The nanobody in this note covers a surface of a bacterial glutaredoxin family protein made up of one side of a helix, a neighbouring strand and the loops around them. The patch is rich in acidic side chains, with tyrosines and a leucine among them. All structures and binding outcomes described here come from computational prediction, and none has been tested in an assay.

Target sequence: MQQGNERVVVYGADWCGVTTGTLRHLDQIGVPYDYVDVDQDAAASQWVKDQNKGKELKPTLDIEGEVLSAPRDYMLDDALKRHGILA

Starting nanobody sequence: QVQLQESGGGLVQPGGSLRLSCAASGRTSSILGMGWFRQAPGKGREFVASIDGDGGSTDYTDSVKGRFTISRDNAKNTMYLQMNNLKPEDTATYYCARSGRLKFSRSEEDVRHWGQGTQVTVSS

This is the structural model for those sequences.
């Protein structure tokens, strides 16, 4: 039984199609993640804004400390490879 | 950071019905898959039913099809399992499960959060 943080954290909102699209991509390539809904978590919302010059860009990903804001799939995959998460 | 609490278990006669609830609290979300597993004494934990977040697609193990119905109320962060026409072989501890993925697979490996379990006993 697993209850822990993954190497990838996705900050987004349930209503956001770009968020859902990124989650679907991660599911398709088999990369586990934690998902945080910033509408349910004021501290996470503020952190996202802090990473994006005050803008709550969705999704914002934290990949072992590297922050990507609304990355295209190829940029996301490149970051995952740099971190050894994707082969 | 997510807690799942099951309720609604109990003792029921064969042919009876029970409705299980799973209330989620903490950092919840409506788009990740949720489901139920069960474990009978001396047996492994087996998949029962699931509901995906994004489309509400449902899945059931063959032995419960037509008798069990899974649903979720995303406004209340609660999932339900309506169990009708209960049989002695349905006796088990039922566990609420939340996936780390949009779709709920039948595999325990994809489960990120488990409830503590609720006992369902079907006996004459």
């Amino acid at each position: 039984m697993q209850q822990g943080n993954e190497r990838v954290v996705v900050y987004g909102a349930d209503w956001c199609g770009v968020t859902t699209g990124t989650l679907r991509h991660l599911d398709q390539i088999g990369v586990p993640y934690d998902y945080v809904d910033v509408d349910q978590d004021a501290a996470a919302s503020q952190w996202v804004k802090d990473q994006n010059k005050g803008k709550e860009l969705k999704p914002t990903l934290d990949i072992e400390g590297e922050v990507l804001s609304a990355p295209r799939d190829y940029m996301l995959d490149d970051a995952l490879k740099r971190h050894g998460i994707l082969a | 950071q997510v807690q799942l609490q099951e309720s609604g278990g109990g003792l029921v006669q064969p042919g009876g019905s029970l409705r299980l609830s799973c209330a989620a609290s903490g950092r919840t979300s409506s788009i990740l898959g949720m489901g139920w597993f069960r474990q009978a004494p001396g047996k492994g934990r087996e998949f029962v039913a699931s509901i995906d977040g994004d489309g509400g697609s449902t899945d059931y193990t063959d032995s419960v099809k037509g008798r069990f119905t899974i649903s979720r109320d995303n406004a209340k962060n609660t999932m339900y399992l309506q169990m009708n026409n209960l049989k002695p072989e349905d006796t088990a501890t039922y566990y609420c499960a939340r996936s780390g993925r949009l779709k709920f697979s039948r595999s325990e490996e994809d489960v990120r959060h488990w409830g503590q379990g609720t006992q369902v006993t079907v006996s004459s």

Residues are numbered sequentially along each chain, not by an antibody scheme. In the starting model, the binder's CDR1 lies against target D14, Y35 and D41, and its CDR2 pairs with target R24. CDR3 reaches target E6 and Y33, and its L102 rests on L23 and R24 of the target helix. Each step makes a few binder mutations in the incumbent, the best design so far. They are carried forward only if the variant is predicted to bind better.

Step 1 mutates S to T at position 29, I to F at position 31 and R to A at position 112. In CDR1, S29 hydrogen-bonds to target D14 and lies against Y35, and I31 touches both. In CDR3, R112 forms a salt bridge with target E6. Should these mutations be adopted, the target is predicted to be held far more weakly. No reliable binding pose emerges. Alanine cannot pair with E6 and phenylalanine may crowd its site, but the effects cannot be separated.

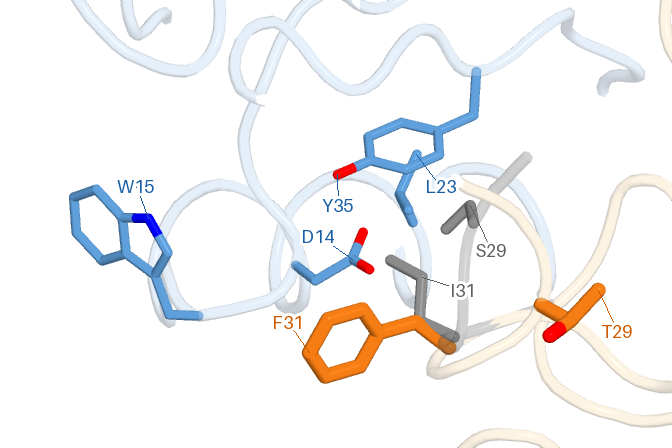
I to F at position 31 and S to T at position 29, laid onto the incumbent's pose, with old side chains gray, new ones orange and target D14, W15, L23 and Y35 blue. Only one of the repeated predictions is pictured each time, with dashes for its possible hydrogen bonds; the text counts only contacts that most of the models share.

Step 2 mutates R to Y at position 27, T to V at position 28 and D to S at position 54. Binder R27 and D54 form salt bridges with target D41 and R24 respectively, while T28 grazes target D37 and Q40. As a result, much predicted affinity is lost. The variant cannot be placed with confidence, plausibly because two charge pairs go at once.

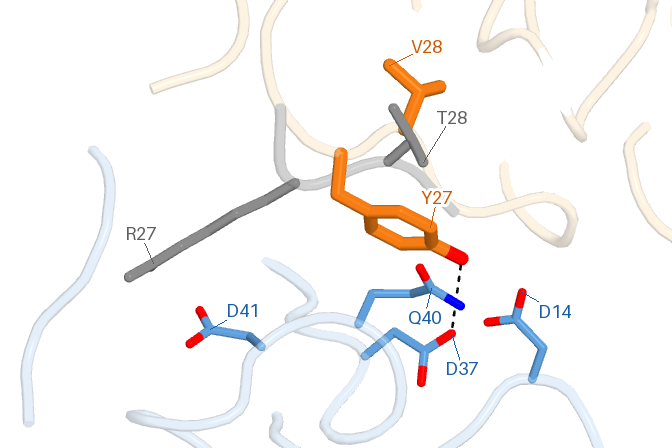
R to Y at position 27 and T to V at position 28, near target D37, Q40 and D41.

Step 3 mutates I to V at position 31, which contacts target D14 and Y35, and R to H at position 101, a CDR3 residue salt-bridged to target D27. The pair is likely a large setback. The model finds no dependable pose. Valine fills less space than isoleucine, and histidine, short and mostly neutral, is probably a poor partner for an aspartate.

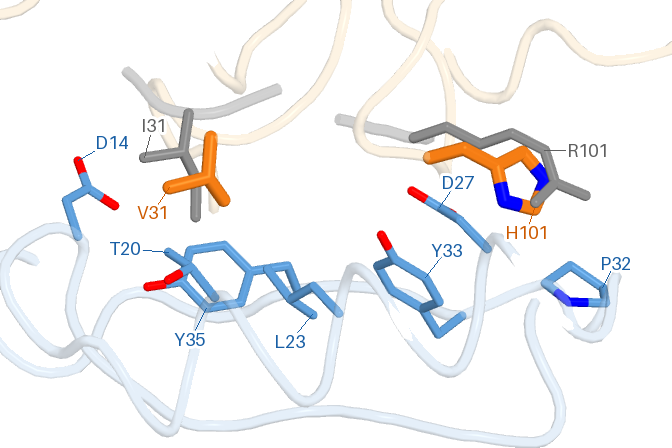
R to H at position 101 and I to V at position 31, with target D14, D27 and Y35.

Step 4 mutates I to T at position 31 and G to K at position 100. Binder I31 sits against target D14 and Y35, and the backbone of G100 hydrogen-bonds to target Y33. Here the mutations sharply lower predicted binding. The pose is again uncertain. Threonine offers less nonpolar surface, and a lysine may fit badly where there was no side chain.

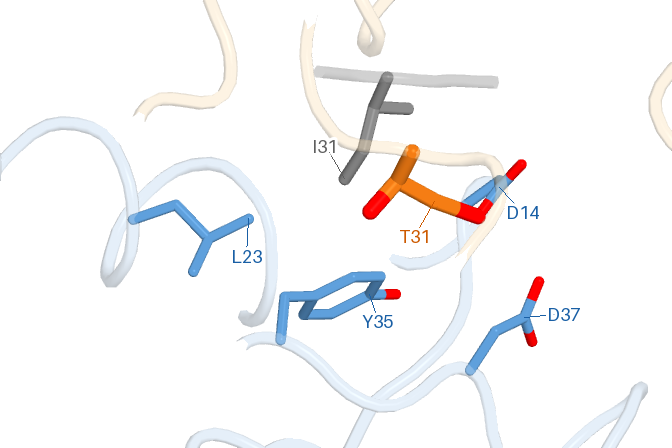
I to T at position 31, among target D14, L23, Y35 and D37.

Step 5 mutates R to K at position 27 and S to G at position 29. Binder R27 pairs with target D41, while S29 hydrogen-bonds to target D14 and touches Y35. Should both be adopted, the target is expected to be held more tightly. K27 still rests on D41 but without the salt bridge, and G29 only brushes target D14, D37 and Q40. The contacts do not explain the gain, though glycine may let CDR1 settle more comfortably. This variant becomes the incumbent.

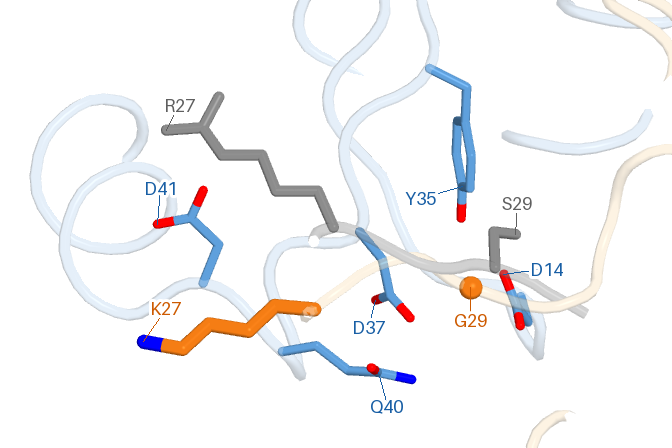
R to K at position 27 and S to G at position 29, beside target D14, Y35 and D41.

Step 6 mutates S to N at position 30 and R to K at position 112. In the incumbent, the S30 backbone hydrogen-bonds to target D14, and R112 bridges target E6 and D34. As a result, a great deal of predicted affinity is gained. N30 and K112 keep those interactions, and K112 adds a hydrogen bond to the backbone of target Y33. Binder K27 also gains a backbone-to-backbone hydrogen bond with target D37. These new bonds may seat the binder more firmly, although neither mutation can be credited alone. Both are carried forward.

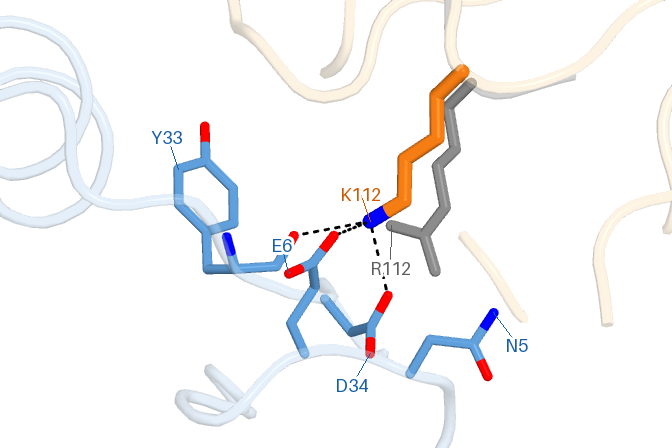
R to K at position 112, with target E6, Y33 and D34.

Step 7 mutates G to L at position 100 and K to V at position 112. Binder G100 is in light contact with target Y33, while K112 engages that residue's backbone and the acids E6 and D34. The combination is likely a major setback. No credible pose is found. Valine can replace none of the lysine's polar bonds, and leucine may crowd the loop.

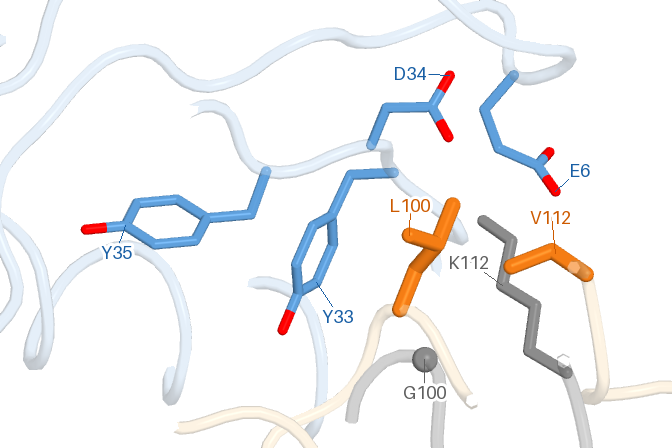
K to V at position 112 and G to L at position 100, near target E6, Y33 and D34.

Step 8 mutates I to M at position 31 and R to Y at position 101. Binder I31 now nestles among target D14, T20, L23 and Y35, and R101 pairs with target D27. Here the mutations greatly lower computed binding. M31 touches the same residues, while Y101 lies against D27 with no salt bridge. The missing charge is the visible difference, though methionine's flexibility may also carry a cost.

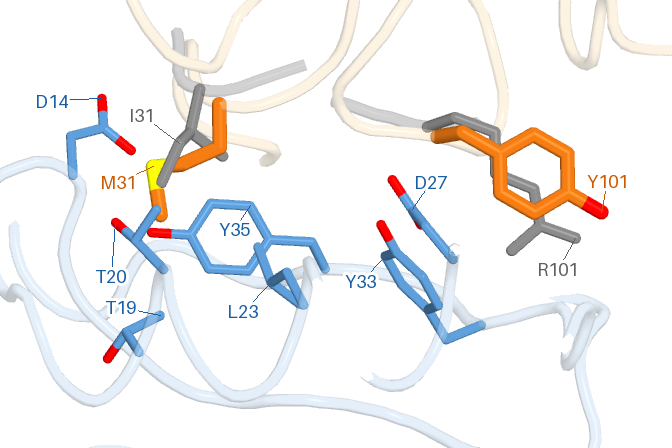
I to M at position 31 and R to Y at position 101, with target T20, L23, D27 and Y35.

Step 9 mutates G to L at position 26, D to G at position 54 and G to E at position 100. Binder G26 and G100 skim target Q40 and Y33 respectively, and D54 touches target T20 and pairs with R24. Should these be adopted, the target is predicted to be held much more weakly. L26 adds nothing, and G54 has no lasting contact. E100 makes a backbone hydrogen bond to Y33 but brings its negative charge close to target D34. Binder I31 also leaves T20, and K112 loses its bond to the Y33 backbone. Repulsion and the lost salt bridge probably both contribute.

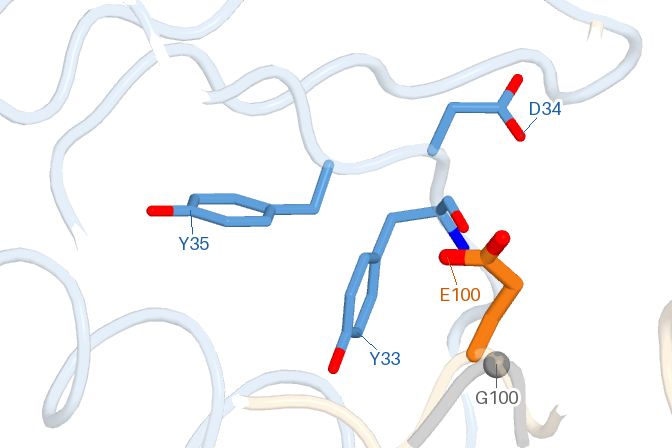
G to E at position 100, beside target Y33, D34 and Y35.

Step 10 mutates K to Y at position 27, L to I at position 32 and K to R at position 112. Binder K27 contacts target D37 and D41, L32 rests on target Y33, and K112 bonds to target E6, D34 and Y33. As a result, predicted affinity falls steeply. Y27 moves to target Q3, D34 and V36, hydrogen-bonding to D34, and I32 shifts to target Y35. R112 keeps only the E6 salt bridge, and binder I31 loses target T20. The new contacts apparently do not make up for the old.

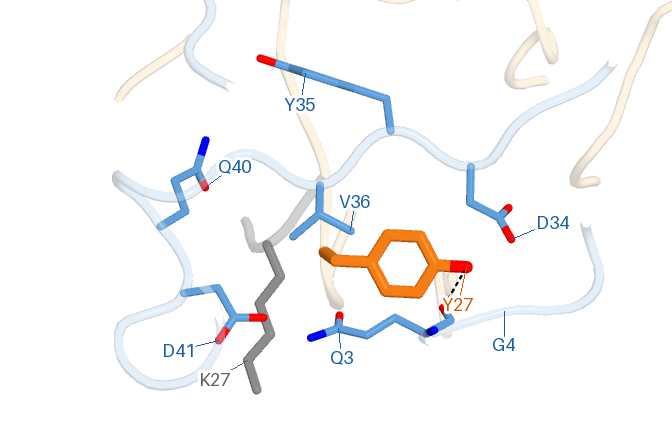
K to Y at position 27, with target Q3, D34, V36 and D41.

Step 11 mutates I to N at position 31, R to M at position 101 and K to R at position 112. Binder I31 fills the site by target L23 and Y35, R101 pairs with target D27, and K112 with target E6 and D34. The set is likely a severe setback. The binder has no trustworthy placement. Asparagine gives up nonpolar packing and methionine gives up a charge, and either could be responsible.

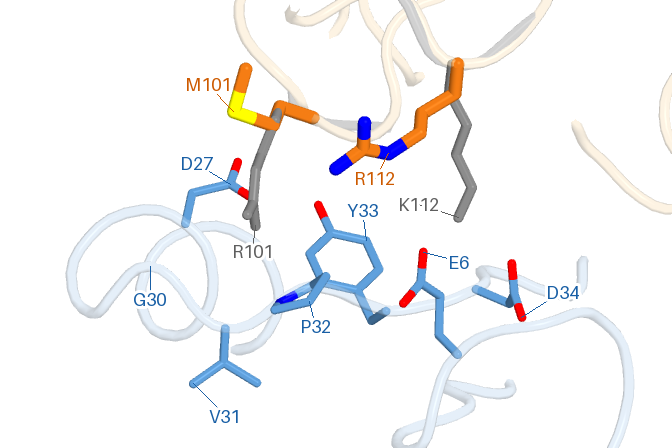
K to R at position 112 and R to M at position 101, laid onto the incumbent's pose near target E6, D27 and D34.

Step 12 mutates N to L at position 30, G to N at position 100 and K to L at position 112. The binder's N30 backbone bonds to target D14, G100 grazes target Y33, and K112 bridges target E6 and D34. Here the mutations lower modelled binding by a wide margin. The pose is unresolved, as in every variant so far that has lacked a positive charge at position 112.

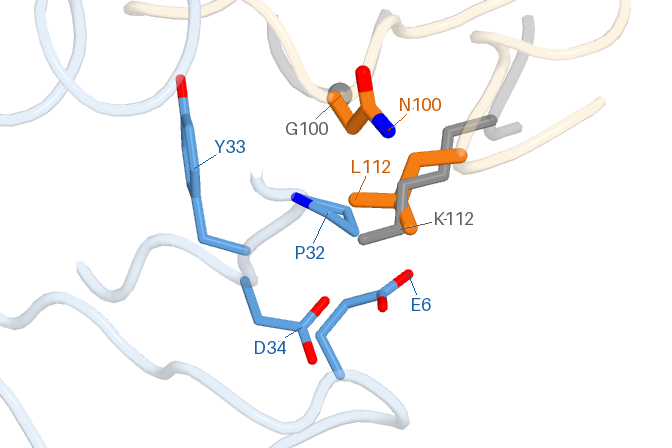
K to L at position 112 and G to N at position 100, with target E6, Y33 and D34.

Step 13 mutates L to T at position 32 and K to R at position 112. Both residues contact target Y33, and K112 also pairs with E6 and D34. Should the two be adopted, a far weaker hold on the target is expected. T32 makes no stable contact, and R112 retains only D34. Binder K27 loses its backbone bond with target D37, and I31 comes away from target T20 and L23. This spreading loss suggests that L32 helps position CDR1, though the arginine may share the blame.

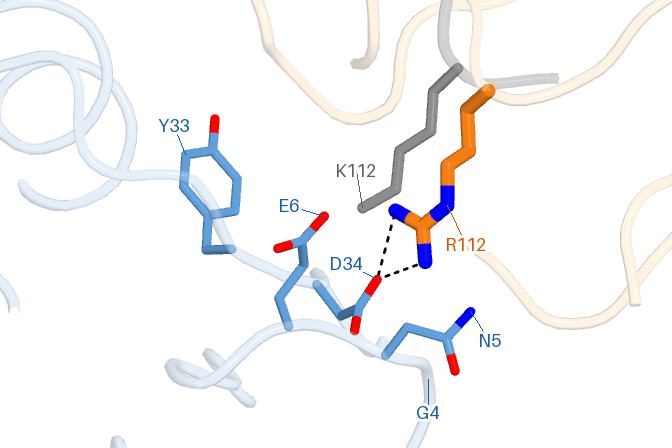
K to R at position 112, near target E6, Y33 and D34.

Step 14 mutates K to R at position 27, G to S at position 29 and G to S at position 55. Binder K27 contacts target D37 and D41, G29 lightly touches target D14, Y35, D37 and Q40, and G55 in CDR2 has no regular partner. As a result, predicted affinity is neither gained nor lost to any clear degree. R27 pairs with D41 and reaches target Q3 and V36, but lacks the backbone bond with D37. S29 rests on Y35, and S55 stays free. Binder T28 gains a hydrogen bond to Q40, while D54 loses its salt bridge with target R24. Gains and losses seem to cancel, and the incumbent stays.

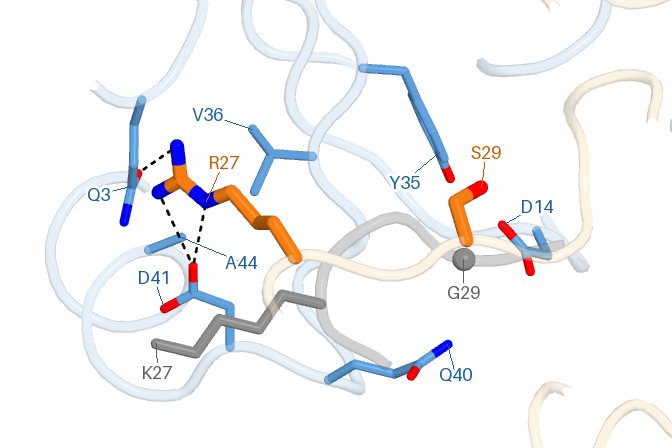
K to R at position 27 and G to S at position 29, with target Q3, Y35, V36 and D41.

Step 15 mutates K to R at position 27, T to Y at position 28 and G to D at position 55. Binder K27 has its backbone bond with target D37 and rests on D41, T28 brushes target Y35 and D37, and G55 has no steady contact. The set is likely an improvement. This time R27 keeps the D37 bond while pairing with D41 and lying against target V36. Y28 remains peripheral, and D55 finds no partner. The arginine's fuller set of contacts is a plausible cause, but it is not isolated. All three mutations enter the incumbent.

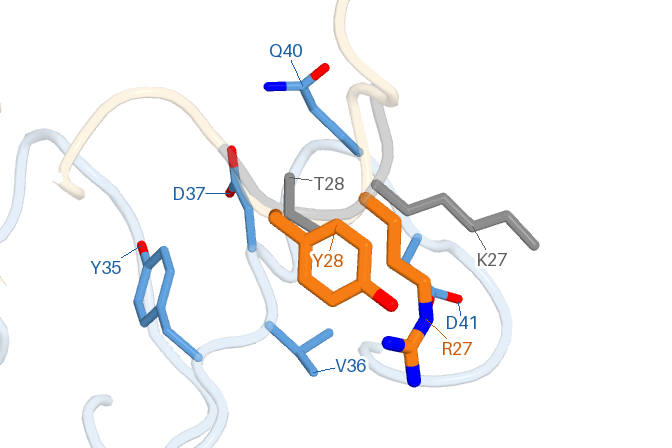
K to R at position 27 and T to Y at position 28, beside target V36, D37 and D41.

Step 16 mutates I to M at position 31 and L to Y at position 32. Binder I31 contacts target D14, T20, L23 and Y35, and L32 contacts target Y33. Here the mutations strongly lower predicted binding. M31 keeps the same partners, and Y32 touches both tyrosines and hydrogen-bonds to the Y35 backbone. Binder Y28 and G29 gain contacts along the target strand, while G26 loses a backbone bond to target Q40. The richer contacts do not account for the decline, which may reflect a strained CDR1.

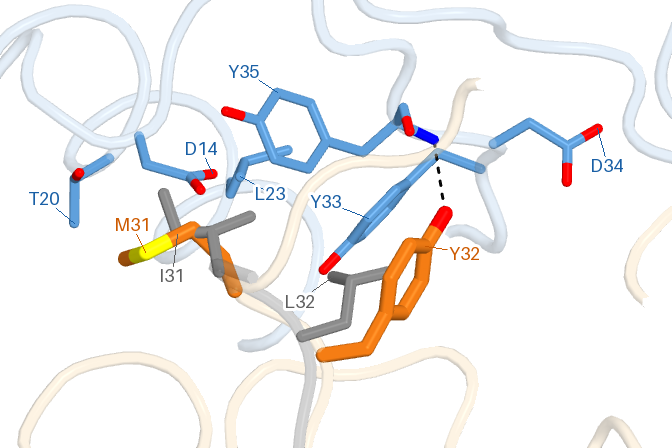
I to M at position 31 and L to Y at position 32, with target L23, Y33 and Y35.

Step 17 mutates G to S at position 29, which skims target D14, Y35, D37 and Q40, and L to G at position 32, which rests on target Y33. Should these be adopted, the target is predicted to be held much less tightly. G32 loses contact, S29 only grazes the strand, and the pose shifts, bringing binder Y28 to target Q3 and G4. The backbone bonds from binder G26, R27 and N30 to target Q40, D37 and D14 all disappear. Since S29 was tolerated in step 14, removal of the leucine is the likelier cause.

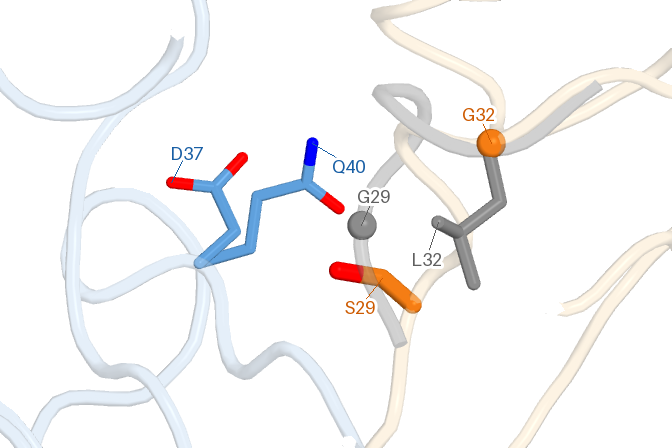
G to S at position 29 and L to G at position 32, with the old binder laid onto the new pose near target D37 and Q40.

Step 18 mutates G to M at position 26, G to R at position 100 and R to D at position 101. The binder's G26 and G100 backbones bond to target Q40 and Y33 respectively, and R101 lies on target D27 and bonds to its backbone. As a result, much computed affinity is lost. M26 touches Q40 and R100 pairs with target E6, but both backbone bonds are gone. D101 faces the like charge of D27, a probable source of repulsion. Binder I31 also loses target T20, and framework N77 loses its hydrogen bond to Q40.

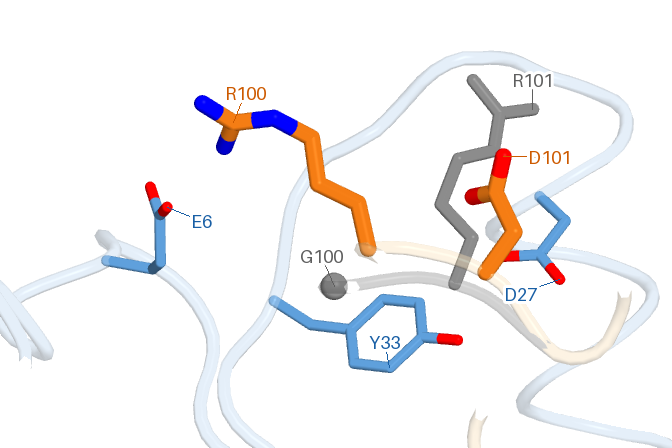
R to D at position 101 and G to R at position 100, with target E6, D27 and Y33.

Step 19 mutates I to K at position 31 and K to R at position 112. Binder I31 sits among target D14, T20, L23 and Y35, and K112 pairs with target E6 and D34. The change is likely a wash. K31 gives up T20 but keeps the other partners and hydrogen-bonds to the D14 backbone. R112 holds both salt bridges, and binder L32 gains contact with Y35. Lysine's long hydrocarbon stem may stand in for isoleucine. The incumbent is retained.

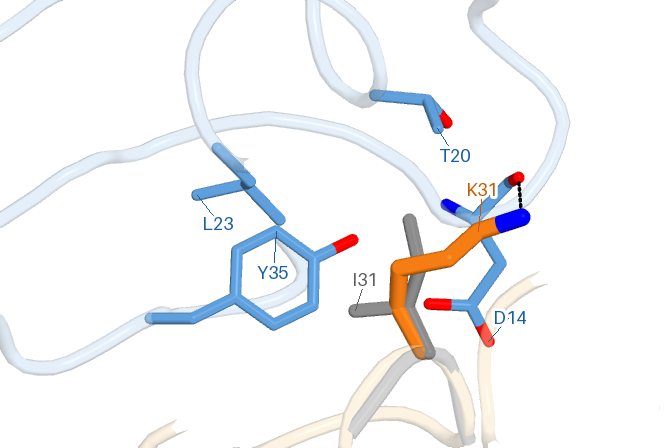
I to K at position 31, among target D14, T20, L23 and Y35.

The best design is the one from step 15, which has a confidently modelled interface and is predicted to bind far better than the starting nanobody. It differs from the start by Y28, G29, N30, D55 and K112, position 27 having returned to arginine.

Final nanobody sequence: QVQLQESGGGLVQPGGSLRLSCAASGRYGNILGMGWFRQAPGKGREFVASIDGDDGSTDYTDSVKGRFTISRDNAKNTMYLQMNNLKPEDTATYYCARSGRLKFSRSEEDVKHWGQGTQVTVSS

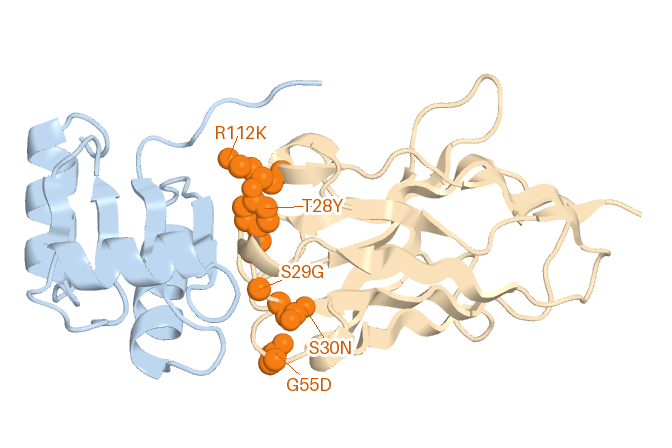
The whole final complex, with the target pale blue, the binder pale orange and side chains that differ from the start as orange spheres.

Because the mutations came in groups, the preferences at single positions are inferences. The predictions favor a binder that meets this target's acids with positive side chains: arginine at position 101 by target D27, arginine or lysine at position 27 by target D41, and lysine at position 112 between target E6 and D34, where arginine can also serve. An aspartate at position 54 complements target R24.

They also favor close packing, with binder I31 against target T20, L23 and Y35, L32 on target Y33, and the never-varied L102 on the helix. Lysine is tolerated at position 31, but every variant that replaces L32 fares much worse. Backbone hydrogen bonds from binder G26, R27, N30 and G100 complete the interface, and the predictions favor keeping glycine at positions 26 and 100 and a small residue at position 29. They disfavor acidic side chains near target D27 or D34, uncharged replacements at positions 27, 54, 101 and 112, and new contacts that come at the expense of CDR1's backbone bonds.